# Side-chain substitutions in a minibinder against a bacterial response regulator

The starting design is a 90-residue minibinder set against a bacterial response regulator with CheY-like receiver, AAA-type ATPase and DNA-binding domains. The target sequence may cover only one domain.

Target: MTLVLYVDDDAMSLKLLEKTSLLLGYEVLICPSPKRSIALACEKQPNVIVVDMNMHEMDGVTLIRALRNQADTRHIPVLVLSATETAVGQPSSMAAGANGYLSKPVDFDELSQAIDRVLAMQK

Starting design: DDSFIDDIKDLLRKRGSPTAKLVLEILEAMDDKMKEKLRKYVEKAAAKTGITAERRLRAYEYYILKFAFLNFDDDDDDDDLVRFRRRRRQ

Predicted structure:
């Protein structure tokens, strides 16, 4: 069973992501704090981390870089969720080390497919 | 009225994905009063996102899930909250 860590500072978004993902058959961790999510990812070793791009404390690009700088998390696939146009937001996300970029509002079937893809391509 | 929801149900049936099946189950559990509130909510929310036709289908699924799980906290708390929370309080 796949363990997904969602990092998003909007509590309503986390609740939606959690409830929908559980009903779709995932195990789920949620974290409203991007700073705390690094330690949580080290401890829990999720199979994939899904990061919101626009967070007050720390944006998604900064979080991805931090995850890539930690030995315990640098290999965990990361997917970005963003309302920003893909052509604008995807290049910096991918340069920081993201493995995929999804637009909002989230299509949970596309999310599931992206999770499957990044897990299949993991080294 | 009901044609909006029925059109969405038809699209969900054609899609047949795990998410589409989940959203269809949610819609089939709603009564007419709830469906009317959903229609107003989804039209308003989808308009805010500047949606193309393709993204409009994805928006419908997303906002129906959001409506079902989250948004009844923001409305009239006697009818809507009781209906979505009735399993929680007997």

Binder helix 4 lies across a largely nonpolar patch. Its Y62 packs against target L16, P105 and V106, Y63 against P105, and L65 against F108. Farther along, F69 meets target K19, T20 and L23, and L70 meets M12 and K15. From helix 2, binder T19 and L22 reach target F108 and L23, respectively.

Beside this patch lies an acidic edge of target D107, D109 and E110. Binder R15 and R58 form salt bridges there, S17 and T19 hydrogen-bond to D109, and E61 sits close to like charges.

All structures and binding outcomes here are computed, and none comes from an assay. Each mutant is made from, and compared with, the best design so far, called the current lead. Substitutions always refer to the binder.

## Mutant 1: L65I, N71S, R85Q

Binder L65 packs against target F108, while N71 and R85 have no steady contact. When these substitutions are introduced, predicted binding declines, and the starting design stays.

No reliable pose emerges. Isoleucine branches nearer the backbone than leucine and may fit F108 less well, but the three effects cannot be separated.

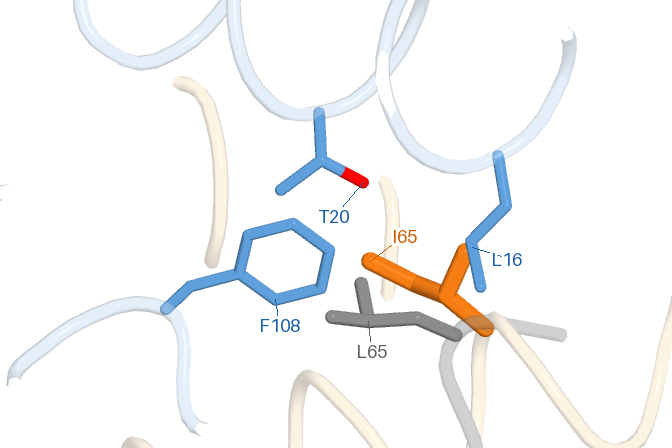
L65I beside target L16, T20 and F108, with the old side chain gray, the new one orange and target residues blue. Only one of the repeated predictions is pictured each time, with dashes for its possible hydrogen bonds; the text follows the consensus of the predictions, so the two can differ.

## Mutant 2: Y62F

Y62 rests on target L16, P105 and V106, and phenylalanine removes only its hydroxyl. What happens to predicted binding is that it goes down, so tyrosine stays.

The binder no longer docks with confidence. The hydroxyl appears to matter, although the packing contacts do not reveal why.

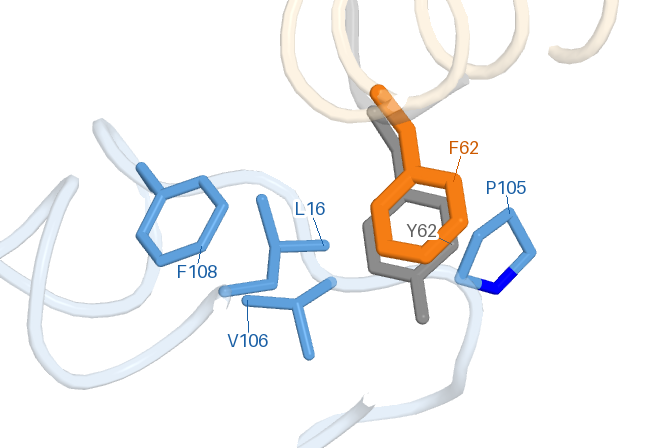
Y62F with target L16, P105, V106 and F108.

## Mutant 3: R85V

R85, in helix 5, has no steady target contact. Our calculations indicate that valine here favors complex formation, and this mutant becomes the current lead.

V85 packs on target L23. Binder L81 joins it as F69 lets go, and V82 reaches target K19 and L22. Replacing a long, charged side chain with a compact nonpolar one probably lets helix 5 settle against these leucines.

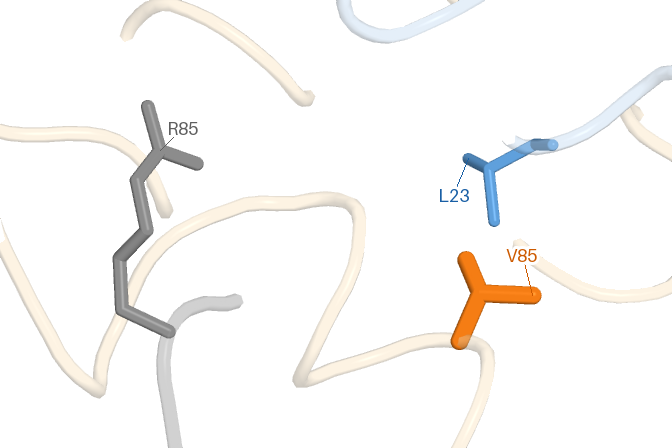
R85V beside target L23, with the earlier binder laid onto the new pose.

## Mutant 4: E25A

E25, in helix 2, makes no lasting contact with the target. With alanine in its place, modelled binding declines, and the substitution is dropped.

A25 makes no contact either, yet the pose shifts and binder V82 loses target K19, L22 and L23. The effect is presumably indirect, perhaps through the arrangement of the binder's helices.

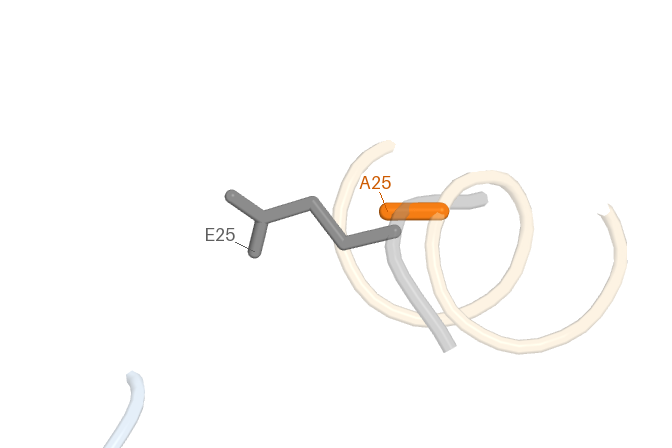
E25A, with no target residue near enough to draw.

## Mutant 5: L65Y, D80Q

L65 now touches target T20 and F108, and D80 forms a salt bridge with target K19. With both substituted, predicted binding falls sharply, and neither change is kept.

No dependable pose is found. Tyrosine may crowd the leucine's site, while glutamine gives up the charge that paired with K19. Either could contribute.

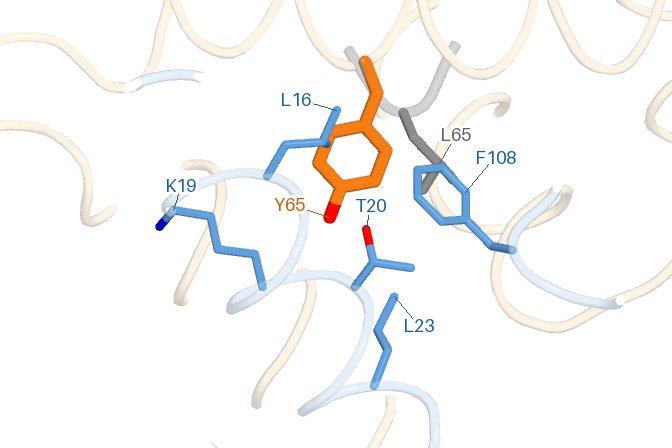
L65Y among target L16, K19, T20, L23 and F108.

## Mutant 6: R55E, D73K

R55 in helix 4 has no steady contact, and loop residue D73 only grazes target K19. The calculations indicate that these two charge reversals favor complex formation, and both enter the current lead.

Neither new residue holds a target contact, so the interface does not explain the gain. Charge balance within the binder is one possibility.

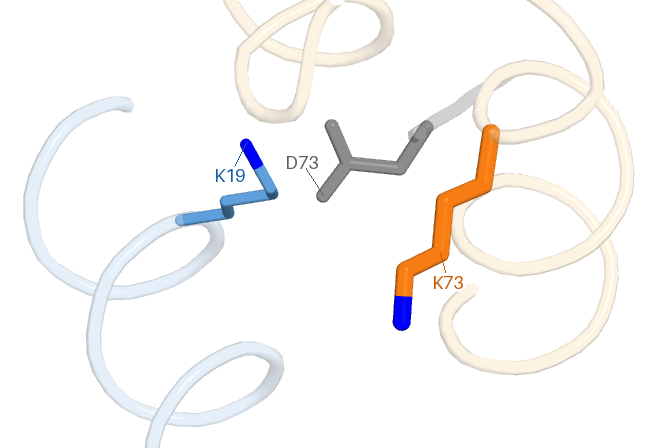
D73K near target K19.

## Mutant 7: D10K, L22I

D10 in helix 1 is not engaged with the target, whereas binder L22 packs on target L23 and L24. When the pair is introduced, predicted binding weakens, and the current lead stands.

I22 keeps both contacts and K10 makes none, but binder T19 loses its packing on target F108. That loss may matter, though it cannot be assigned to either substitution.

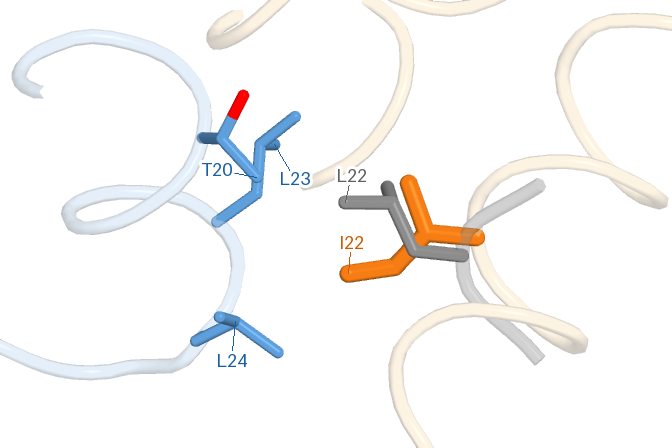
L22I with target T20, L23 and L24.

## Mutant 8: L22I, A59L, R89L

Binder L22 lies against target L23 and L24, A59 has no steady contact, and R89 hydrogen-bonds to the backbone of L23. With these substitutions, predicted binding goes up, and all three are carried forward.

I22 retains its partners, while L59 brushes target P105 and L89 brushes L23. Binder L81 leaves L23. Around target K15, binder F69 trades packing for a backbone hydrogen bond, L70 gains packing and D75 forms a salt bridge. This fuller engagement of K15 may explain the gain. L22I has now appeared with opposite outcomes, so its own effect is unresolved.

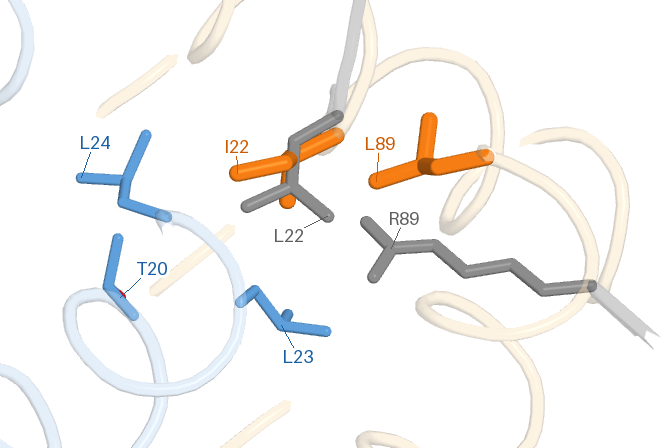
L22I and R89L with target T20, L23 and L24.

## Mutant 9: L57F

L57 belongs to helix 4 but has no steady target contact. Our calculations indicate that phenylalanine is roughly neutral toward complex formation, and it is not adopted.

F57 also stays clear of the target. Binder R15 loses its salt bridge to target D109, suggesting that this pairing is dispensable.

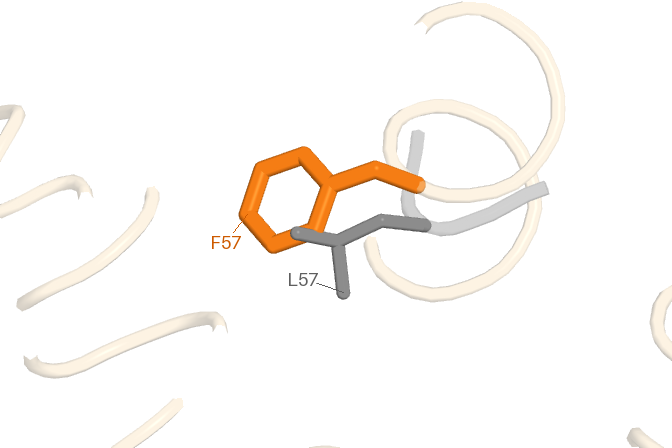
L57F, with no target residue close enough to show.

## Mutant 10: L59I, D75L

L59 lightly touches target P105, and D75 pairs with target K15. When both are replaced, predicted binding holds steady, and the current lead is unchanged.

Neither new residue keeps a contact. The D75 salt bridge therefore seems to contribute little, as is common for ion pairs exposed to water.

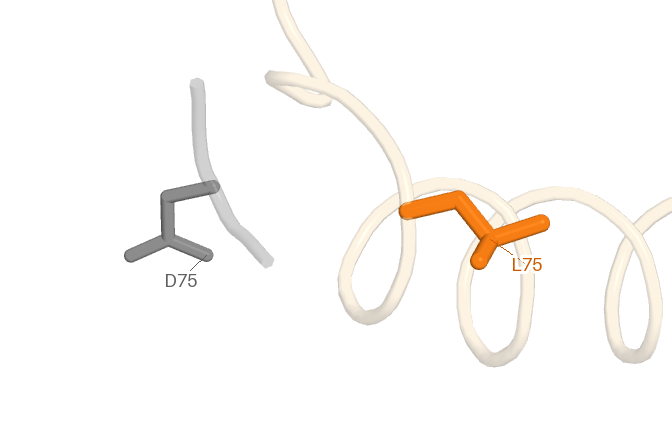
D75L, with the earlier binder laid onto the new pose and no target residue in range.

## Mutant 11: Y62K, D74W, L89V

Y62 packs on target L16 and P105, loop residue D74 has no steady partner, and L89 skims target L23. Here predicted binding drops steeply, and the mutant is discarded.

It has no trustworthy pose. Lysine at 62 is a likely contributor, since it removes the ring and brings a charge to a nonpolar surface, but it is not tested alone.

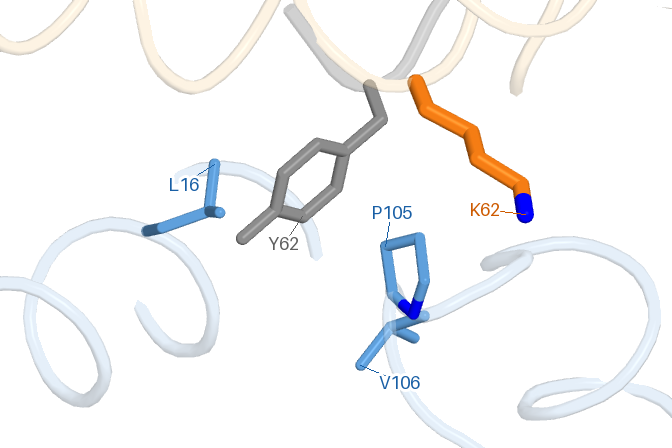
Y62K with target L16, P105 and V106, the mutant laid onto the earlier design's pose.

## Mutant 12: T52D, R83A

Neither T52, in a loop, nor R83, in helix 5, steadily touches the target. The calculations indicate that substituting both favors complex formation, making this the current lead.

The new residues also lack contacts, leaving the gain unexplained at the interface. Aspartate can stabilize the start of a helix and alanine suits helices, so the benefit may lie in the binder's fold.

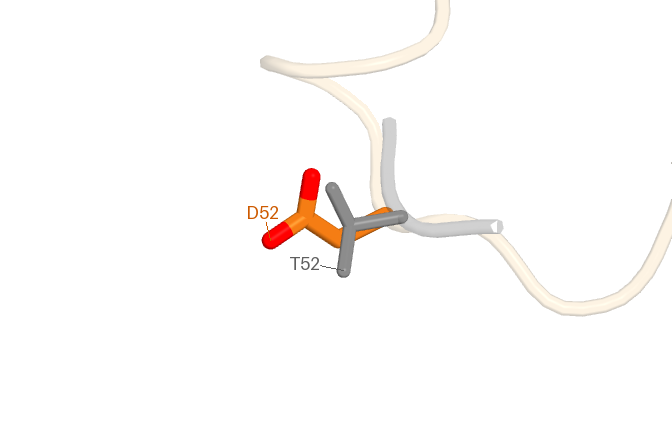
T52D, with no target residue within drawing distance.

## Mutant 13: A20E, R58E

Binder A20 just reaches target D109, while R58 packs on and forms a salt bridge with D107. When both become glutamate, predicted binding declines severely, and neither is retained.

The complex has no convincing pose. Two new negative charges would face the target's acidic edge, so repulsion and the lost salt bridge are plausible causes.

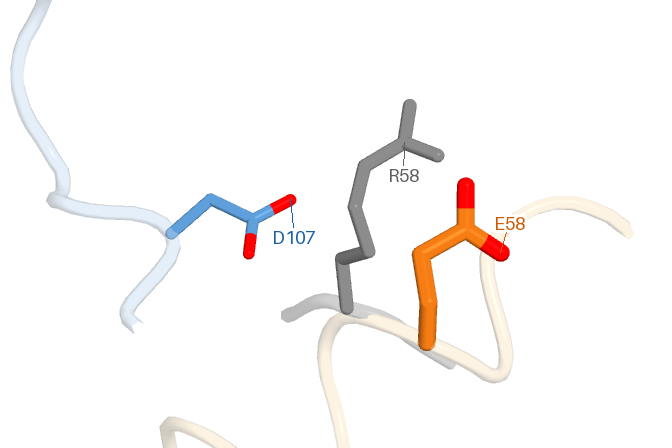
R58E beside target D107, the mutant laid onto the earlier design's pose.

## Mutant 14: R58K, L65V, D74L

R58 pairs with target D107, L65 contacts target T20 and F108, and D74 has no steady contact. With this set, modelled binding goes down, and the current lead remains.

K58 keeps D107 and adds a salt bridge to target E110, while L74 stays unengaged. The shorter V65 holds F108, which binder Y62 now also touches, but misses T20. Poorer filling at 65 may outweigh the extra ion pair.

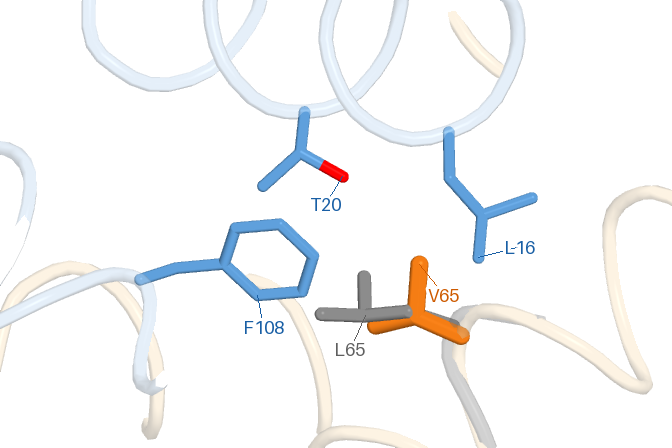
L65V with target L16, T20 and F108.

## Mutant 15: T19I, V82E

Binder T19 packs on target F108 and hydrogen-bonds to D109 through both side chain and backbone. V82 packs on target K19 and L23. Our calculations indicate that these substitutions disfavor complex formation, so both are dropped.

I19 packs on target L24, F108 and D109 but, lacking a hydroxyl, keeps only its backbone hydrogen bond. E82 lies against target L22 and L23, a poor setting for a charge. Binder R15 gains a salt bridge to D107, while L65 loses T20. Either substitution could account for the decline.

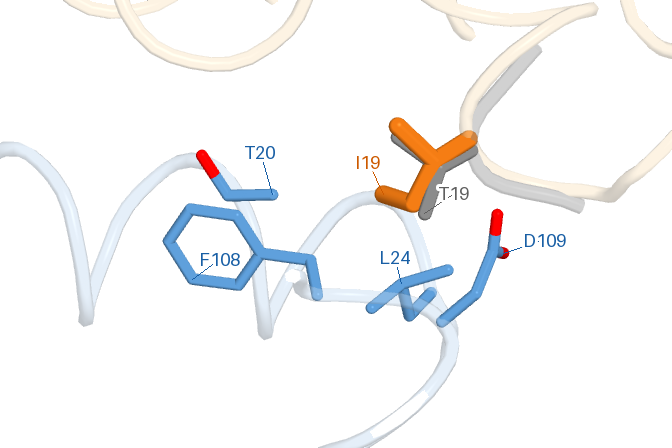
T19I with target T20, L24, F108 and D109.

## Mutant 16: R15A, Y62M, L70D

R15 now only grazes target D107 and D109. Y62 covers target L16, P105 and V106, and L70 packs on M12 and K15. When all three are replaced, predicted binding declines greatly, and the mutant is set aside.

The pose shifts. A15 has no contact, M62 packs on F108 instead, and D70 only brushes M12 and K15. Binder F69 gains L16, but T19 loses F108 and a hydrogen bond to D109, and L65 loses T20. Losing the tyrosine's fit may unseat helix 4, possibly aided by the new charge beside M12.

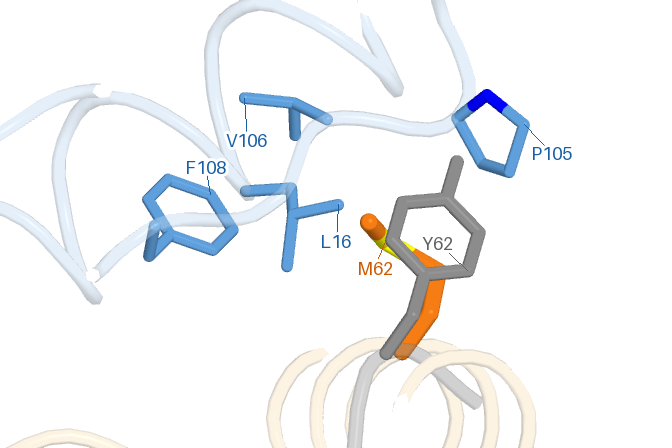
Y62M with target L16, P105, V106 and F108.

## Mutant 17: I22L, L59Q, L65F

I22 packs on target L23 and L24, L59 skims P105, and L65 sits against T20 and F108. With these substitutions, predicted binding goes far down, and none is carried forward.

Binder L22 and F65 keep those partners, and Q59 has none. Elsewhere, binder T19 slips from F108 toward D109, and F69 and D78 lose contacts with target K15. Both R15 and the like-charged E61 approach target D107. The larger ring at 65 may displace neighboring contacts, though its effect is not isolated.

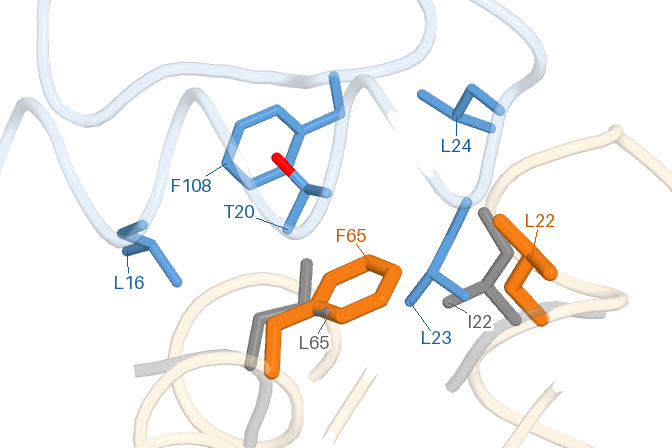
L65F and I22L with target L16, T20, L23, L24 and F108.

## Mutant 18: F4L, R15K, L70A

F4 in helix 1 has no steady contact, R15 lightly touches target D107 and D109, and L70 packs on M12 and K15. The calculations indicate that this combination is about neutral toward complex formation, so the current lead is kept.

L4 remains unengaged, binder K15 pairs with target D109, and A70 only grazes M12. Binder F69 gains target L16, and E61 nears D107. A large side chain at 70 appears optional, although the new contacts may compensate for its loss.

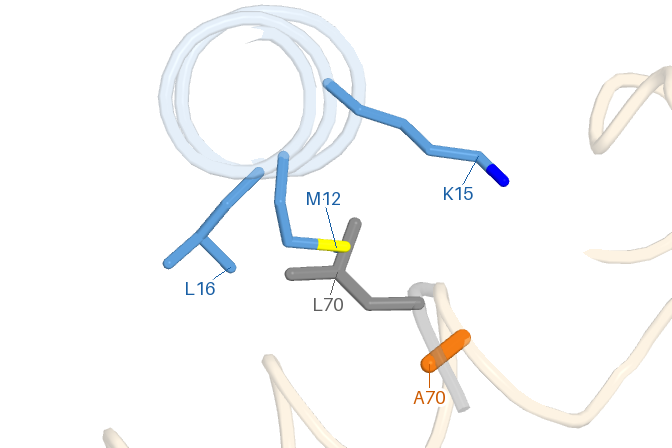
L70A with target M12, K15 and L16.

## What the target wants from a binder

The best design is mutant 12, which carries L22I, T52D, R55E, A59L, D73K, R83A, R85V and R89L. It has a confidently modelled interface and is predicted to bind far better than the starting design.

Final design: DDSFIDDIKDLLRKRGSPTAKIVLEILEAMDDKMKEKLRKYVEKAAAKTGIDAEERLRLYEYYILKFAFLNFKDDDDDDDLVAFVRRRLQ

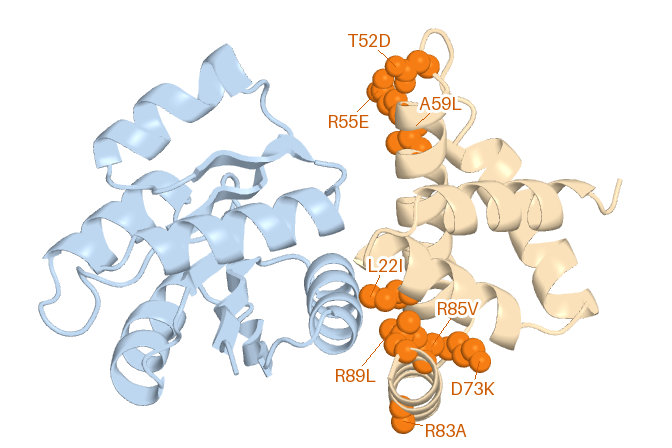
The whole final complex, with the target pale blue, the binder pale orange and side chains that differ from the start as orange spheres.

At the center, the predictions favor binder Y62 on target L16, P105 and V106, and L65 against T20 and F108. Even phenylalanine falls short at 62. Every mutant replacing L65 also fares worse, especially with an aromatic ring, though each carries other substitutions. Binder F69 and L70 extend this surface, with 70 apparently more tolerant.

Around target L23, the predictions favor aliphatic side chains at binder positions 22, 82 and 85. R85V is the only gain traced to a single substitution.

At the edges, they favor complementary polar groups. These are a positive charge at binder 58 for target D107, and the hydroxyls of S17 and T19 for D109. In the final model, binder D78 and D79 also pair with target K15 and K19, and R86 hydrogen-bonds to the backbone of L22.

The predictions argue against adding acids beside target D107 and D109, placing charges on the nonpolar patch, or counting on an extra salt bridge to offset lost packing. Positions without target contacts also deserve care, since changing them can move predicted binding in either direction.